The starting design is a 70-residue minibinder that lays its first two helices, and the loop between them, against a bacterial L-dopachrome isomerase. All structures and outcomes described here are computed from a structural model, so they are plausible but untested by experiment.

Target sequence: MPMIEAKVTVELPAEKRDVLRAEFGKAISLMGKPESYLMVNLLDKQDLYFGGKKLDKGAYVEVKVLGGVDGGASGKMTARLCEILQKELGIPGNAVYVSYWGTANWGWNGGNF

Starting design: GESAEERRERFIEEYRENARRAIANLEEKGEDPEEIREAIYSLYEDYLIIARHMGITGFTLEDYEDVINN

Predicted complex (target, then binder):
Amino acid sequence: MPMIEAKVTVELPAEKRDVLRAEFGKAISLMGKPESYLMVNLLDKQDLYFGGKKLDKGAYVEVKVLGGVDGGASGKMTARLCEILQKELGIPGNAVYVSYWGTANWGWNGGNF
Amino acid sequence: GESAEERRERFIEEYRENARRAIANLEEKGEDPEEIREAIYSLYEDYLIIARHMGITGFTLEDYEDVINN
């Protein structure tokens, strides 16, 4: 069970939101997680600072999953997320952080897995 | 309502559709076949968890093997 939250500095019009949702959905396969259970949250116009400098184009992405996080899979996911953000939003990889979080406790539909 | 057998069949069909789409996505990205098998096995493990949560029976390793070998 996966969740992706992306905070980006740039504005996201509706068509870009749809493209990112679709691309993140395809990308979660790299993590071995079901696309049908993926939740995506997109936050635009975020104030991000890196090394004390405001990022004109930047992103912080959190990928949360039920269970463990495999280092090989997450490395591939980082590369793919950076590729998507560069292509769709012009955000360079050196302005992208991605963090990965695994947990044993995940609730859905009134109960925990 | 829906019978237990009907719920099981719909669940297994959902699994097959998602797993085959995931395989296609990973192949499109040029992923190594061994790593694809590992990712799809992880997906199967998540579906076992979902099946248990929903009270679905009859979803087994054979369902994973059918998807990965076809």

The binder's first helix runs past target Lys26, Ser29, Leu30 and Ser36. Its second helix covers the target loop from Gly32 to Tyr37 and reaches target Met1 and Phe113. Each round makes one mutation in the working design, the best binder so far, and only a mutation that scores above it is carried forward.

## Round 1: Ala22Val

Binder Ala22, in the first helix, only grazes target Ser29. What happens with a larger valine?

Prediction: The variant scores far below the working design. Valine presses against Ser29, while binder Asn18 loses its hydrogen bond to the target Ser36 backbone and binder Glu31 leaves target Leu30. The extra bulk probably pushes the helix out of place.

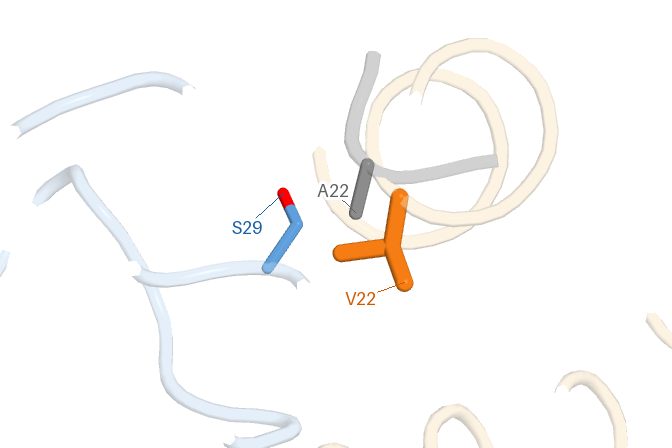
Ala22Val beside target Ser29, with the old side chain gray, the new one orange and target residues blue. Only one of the repeated predictions is pictured each time, with dashes for its possible hydrogen bonds; the text counts only contacts that most of the models share.

## Round 2: Leu26Ala

Binder Leu26, in the first helix, rests on target Ser29 and Leu30. How does alanine compare?

Prediction: Alanine scores far below leucine, and the binder can no longer be placed reliably. A methyl group is probably too small to cover this partly hydrophobic patch.

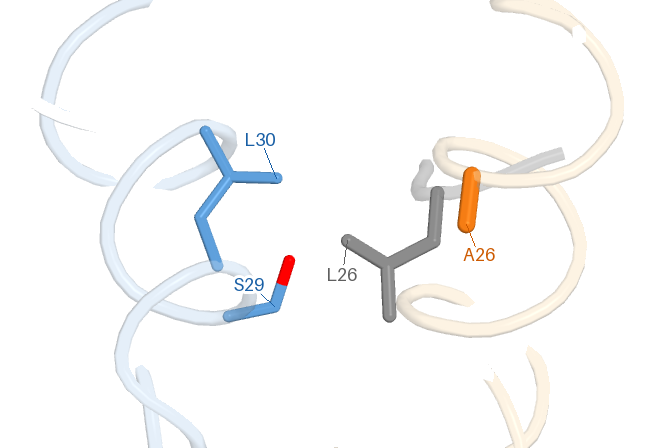
Leu26Ala with target Ser29 and Leu30.

## Round 3: Glu14Asp

In the first helix, binder Glu14 lightly brushes target Ser36 and Tyr37. What does shortening it to aspartate do?

Prediction: The two designs score about level, so Glu14 stays. Aspartate makes the same faint contacts, suggesting that the acid's length matters little.

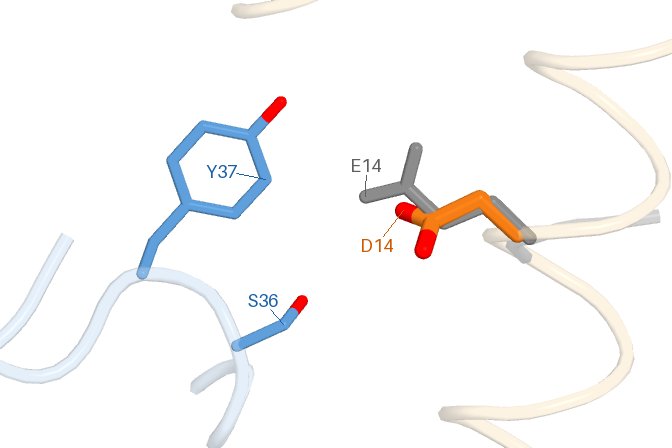
Glu14Asp near target Ser36 and Tyr37.

## Round 4: Asp46Tyr

Binder Asp46, in the second helix, lies against target Met1, Lys33 and Pro34, with a hydrogen bond to the Met1 backbone and a salt bridge to Lys33. How does tyrosine fare?

Prediction: It scores below the working design. Tyrosine keeps those neighbors and hydrogen-bonds to target Lys33 and the Leu66 backbone, but the salt bridge and the Met1 bond disappear. Binder Ile49 also loses contact with target Met1 and Leu66, so both lost charge and crowding may contribute.

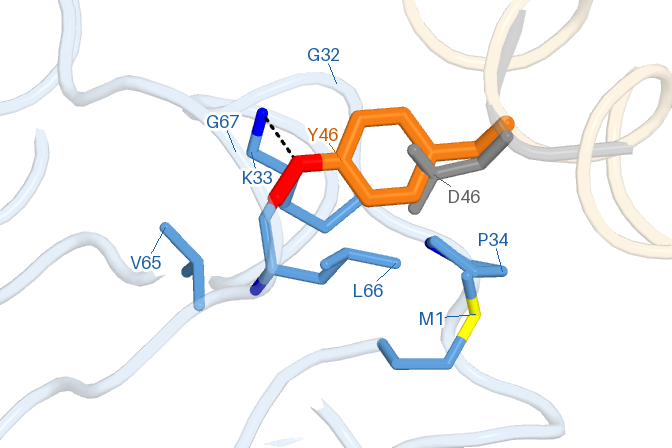
Asp46Tyr among target Met1, Lys33, Pro34 and Leu66.

## Round 5: Asn18Arg

Binder Asn18, in the first helix, hydrogen-bonds to the backbone and side chain of target Ser36. What follows from placing arginine here?

Prediction: The result scores far below the working design, with no dependable binding arrangement. Arginine is long, positive and a hydrogen-bond donor, probably a poor match for a loop that offers backbone NH groups.

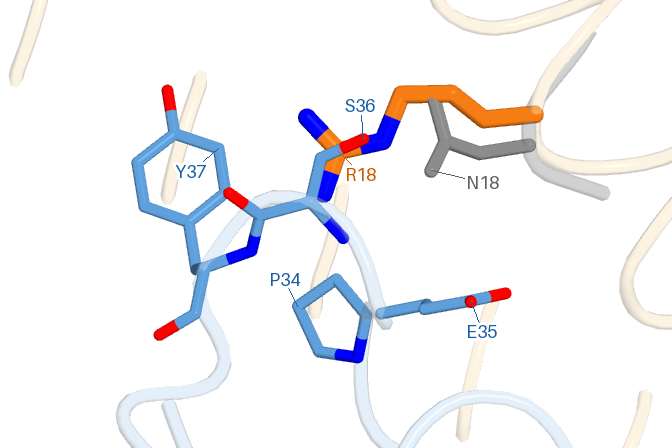
Asn18Arg overlaid on the earlier design's pose, with target Pro34, Glu35, Ser36 and Tyr37.

## Round 6: Asn25Asp

Binder Asn25, in the first helix, touches target Lys26 and hydrogen-bonds to target Ser29. What if its amide becomes an acid?

Prediction: Aspartate scores below asparagine. It still touches Lys26 but loses the Ser29 bond, perhaps because that bond needs the amide as a donor.

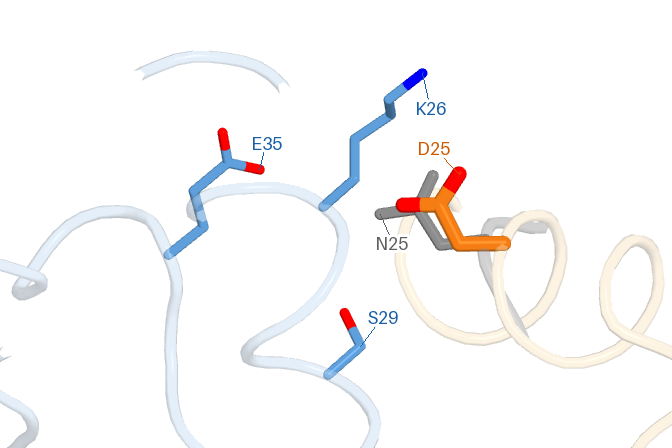
Asn25Asp with target Lys26, Ser29 and Glu35.

## Round 7: Glu14Arg

Binder Glu14 sits just within reach of target Ser36 and Tyr37. What does reversing its charge with arginine do?

Prediction: This variant scores far below the working design, and its position on the target becomes uncertain. Glutamate's faint contacts do not explain so large an effect, though the new charge or bulk may be responsible.

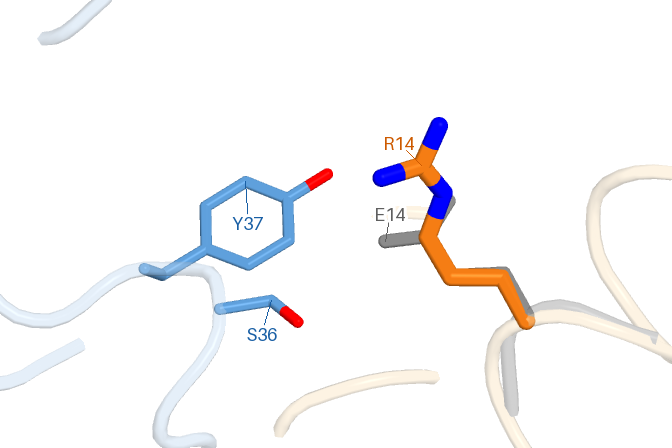
Glu14Arg overlaid on the earlier design's pose, near target Ser36 and Tyr37.

## Round 8: Tyr47Ser

Binder Tyr47, in the second helix, leans on target Pro34. How does serine perform in its place?

Prediction: Serine scores far below tyrosine, leaving no convincing model of the complex. Aromatic rings sit well against proline, and a small polar side chain probably leaves that surface uncovered.

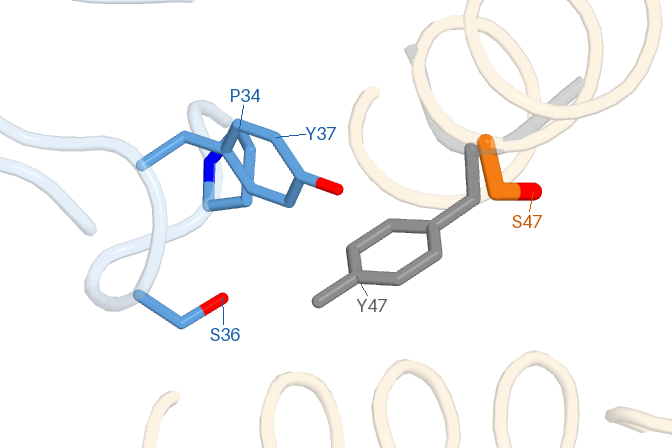
Tyr47Ser with target Pro34, Ser36 and Tyr37.

## Round 9: Glu31Thr

Binder Glu31, in the connecting loop, touches target Leu30 and forms a salt bridge with target Lys76. What changes with threonine?

Prediction: The score is about the same, and Glu31 remains. Threonine makes no lasting target contact, and binder Asn25 loses its bond to target Ser29. The salt bridge may be dispensable because binder Glu35 also pairs with Lys76.

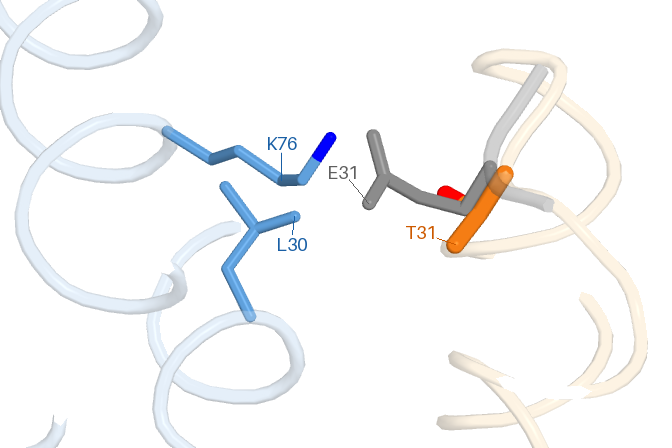
Glu31Thr beside target Leu30 and Lys76.

## Round 10: Asn18Glu

Binder Asn18 holds target Ser36 through hydrogen bonds from a neutral amide. How does a negative glutamate compare?

Prediction: Glutamate scores above the working design and is carried forward. It keeps the Ser36 bonds, touches target Pro34 and bonds to the target Glu35 backbone, while binder Arg21 gains a bond to Ser36. A carboxylate is a good acceptor for backbone NH groups, which likely outweighs the nearby negative charge of target Glu35.

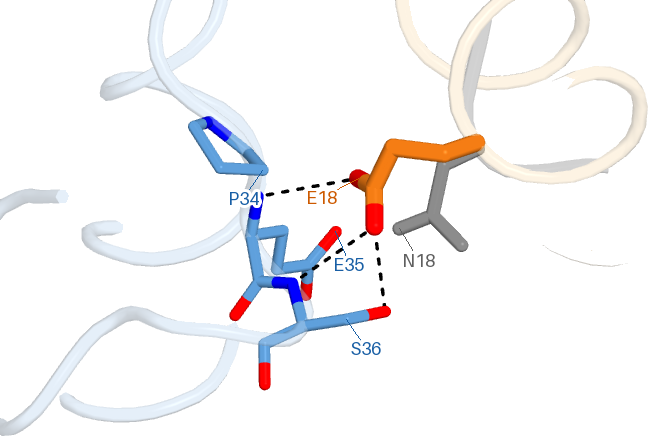
Asn18Glu with target Pro34, Glu35 and Ser36.

## Round 11: Ile50Val

Binder Ile50, in the second helix, sits against target Met1 and Tyr37. What comes of trimming it to valine?

Prediction: Valine scores on a par with isoleucine and is not kept. It retains those contacts and adds target Phe113, while binder Leu43 settles against target Gly32. Either branched hydrophobic residue seems adequate.

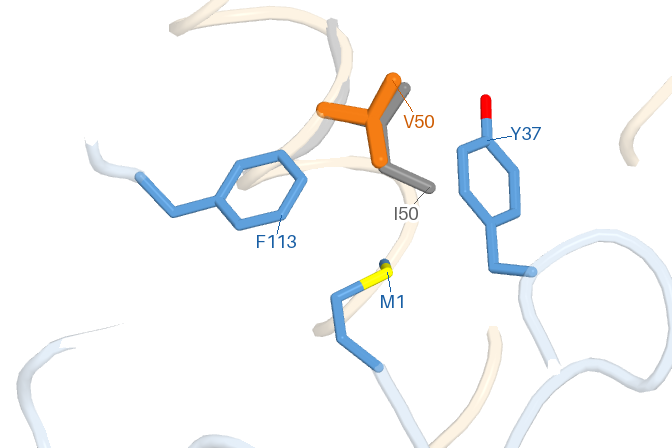
Ile50Val among target Met1, Tyr37 and Phe113.

## Round 12: Leu43Thr

Binder Leu43, in the second helix, contacts target Lys33 and Pro34, and its backbone hydrogen-bonds to that of target Gly32. What does threonine do here?

Prediction: Scoring above leucine, threonine joins the working design. It keeps the backbone bond and the Pro34 contact, leaves Lys33 and adds a side-chain bond to the Gly32 backbone. The charges of binder Glu18 and target Glu35 also move apart. Threonine's shape, branched at the beta carbon, may suit this loop, so the added bond need not be the cause.

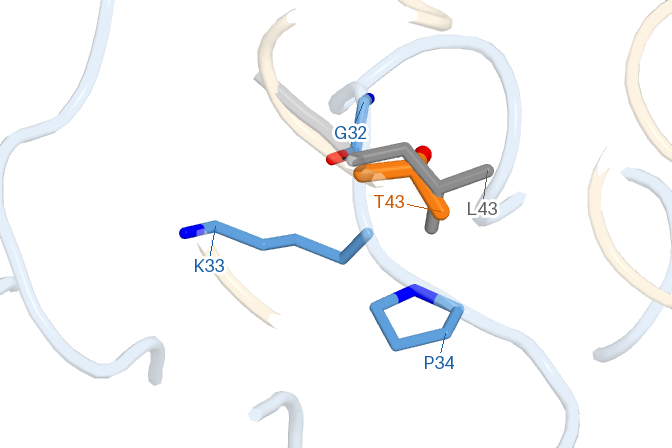
Leu43Thr against target Gly32, Lys33 and Pro34.

## Round 13: Glu35Asp

The binder's own Glu35, in the second helix, forms a salt bridge with target Lys76. How does the shorter aspartate fare?

Prediction: The variant scores about even with the working design, which keeps glutamate. The salt bridge persists, probably because the flexible lysine can reach either acid.

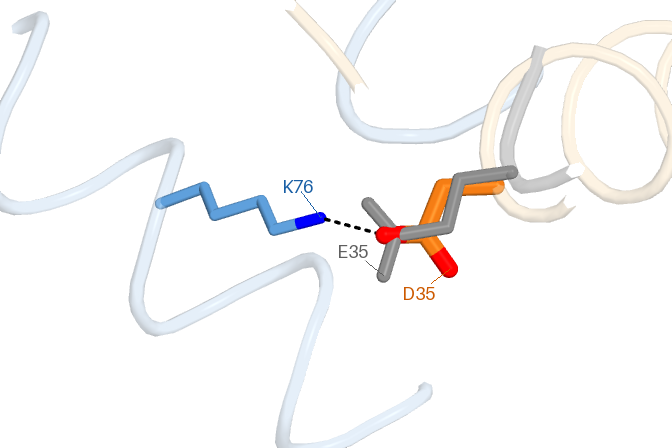
Glu35Asp facing target Lys76.

## Round 14: Lys29Tyr

Binder Lys29, late in the first helix, lies against target Arg80, which is also positive. What is the effect of tyrosine?

Prediction: The mutation scores above the working design and is adopted. Tyrosine spreads across target Lys26, Ala27, Leu30 and Arg80 and hydrogen-bonds to the Ala27 backbone. Binder Glu28 gains a salt bridge with target Lys26. Broader packing and relief of charge repulsion probably both help.

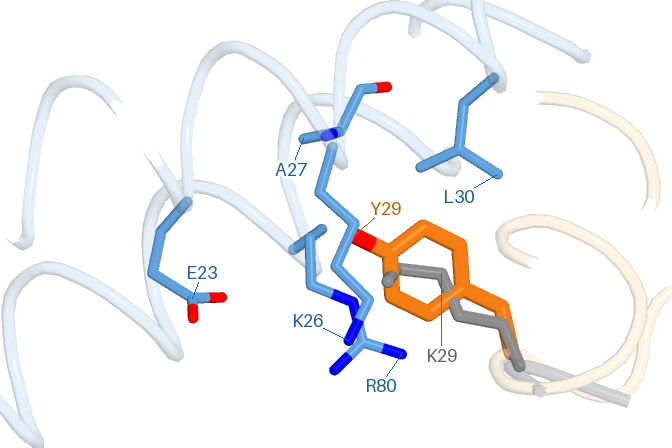
Lys29Tyr with target Glu23, Lys26, Ala27, Leu30 and Arg80.

## Round 15: Glu18Asp

Binder Glu18 touches target Pro34 and hydrogen-bonds to target Glu35 and Ser36. What if it is shortened to aspartate?

Prediction: The two acids score alike, so Glu18 stays. Aspartate makes the same bonds, although it sits near the charge of target Glu35, and binder Glu14 and Tyr47 gain contacts with target Tyr37. The carboxylate appears to matter more than the length.

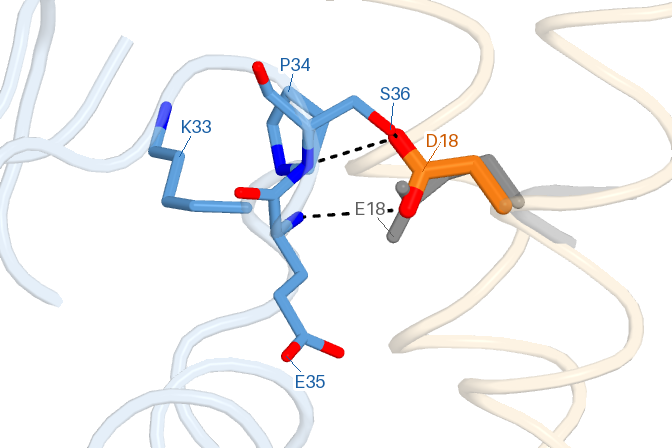
Glu18Asp beside target Lys33, Pro34, Glu35 and Ser36.

## Round 16: Thr43Ile

Binder Thr43 touches target Pro34 and bonds to target Gly32 through both backbone and hydroxyl. How does nonpolar isoleucine compare?

Prediction: Isoleucine scores roughly level with the working design, and Thr43 remains. It keeps the backbone bond and rests on target Gly32 and Lys33. Since it has no hydroxyl, the beta branching it shares with threonine is the likelier advantage over leucine.

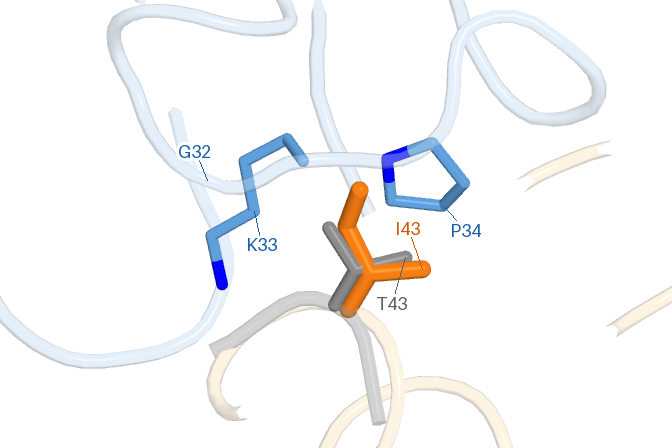
Thr43Ile against target Gly32, Lys33 and Pro34.

## What the target wants

The best design carries Asn18Glu, Lys29Tyr and Leu43Thr. It scores far above the start, and its interface is modelled with confidence.

Final design: GESAEERRERFIEEYREEARRAIANLEEYGEDPEEIREAIYSTYEDYLIIARHMGITGFTLEDYEDVINN

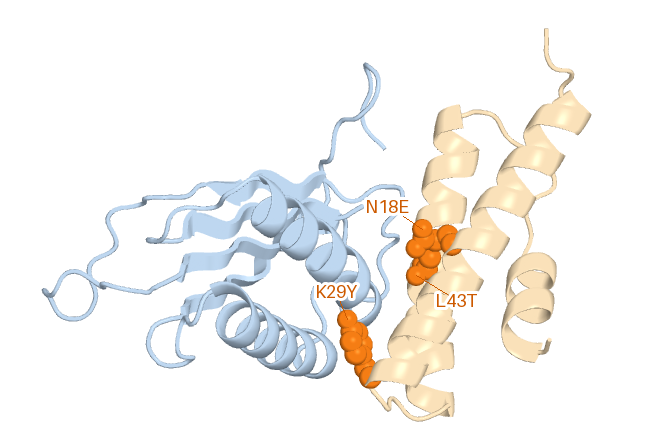
The final complex, with the target pale blue, the binder pale orange and the side chains changed by Asn18Glu, Lys29Tyr and Leu43Thr as orange spheres.

Around the target loop from Gly32 to Tyr37, the predictions favor an acid at binder position 18 to accept backbone hydrogen bonds and a beta-branched residue at 43. They also favor aspartate at binder position 46 to pair with target Lys33, and tyrosine at 47 to cover target Pro34.

Along the target helix that carries Ser29 and Leu30, they favor a small alanine at binder position 22, an amide at 25, a hydrophobic leucine at 26 and tyrosine over lysine at 29. There is more freedom elsewhere in the binder: either acid serves at 14 and 35, glutamate or threonine at 31, and isoleucine or valine at 50.

For predicted binding, the changes to avoid in the binder are arginine at 14 or 18, added bulk at 22, an acid at 25, tyrosine at 46, and small side chains at 26 or 47.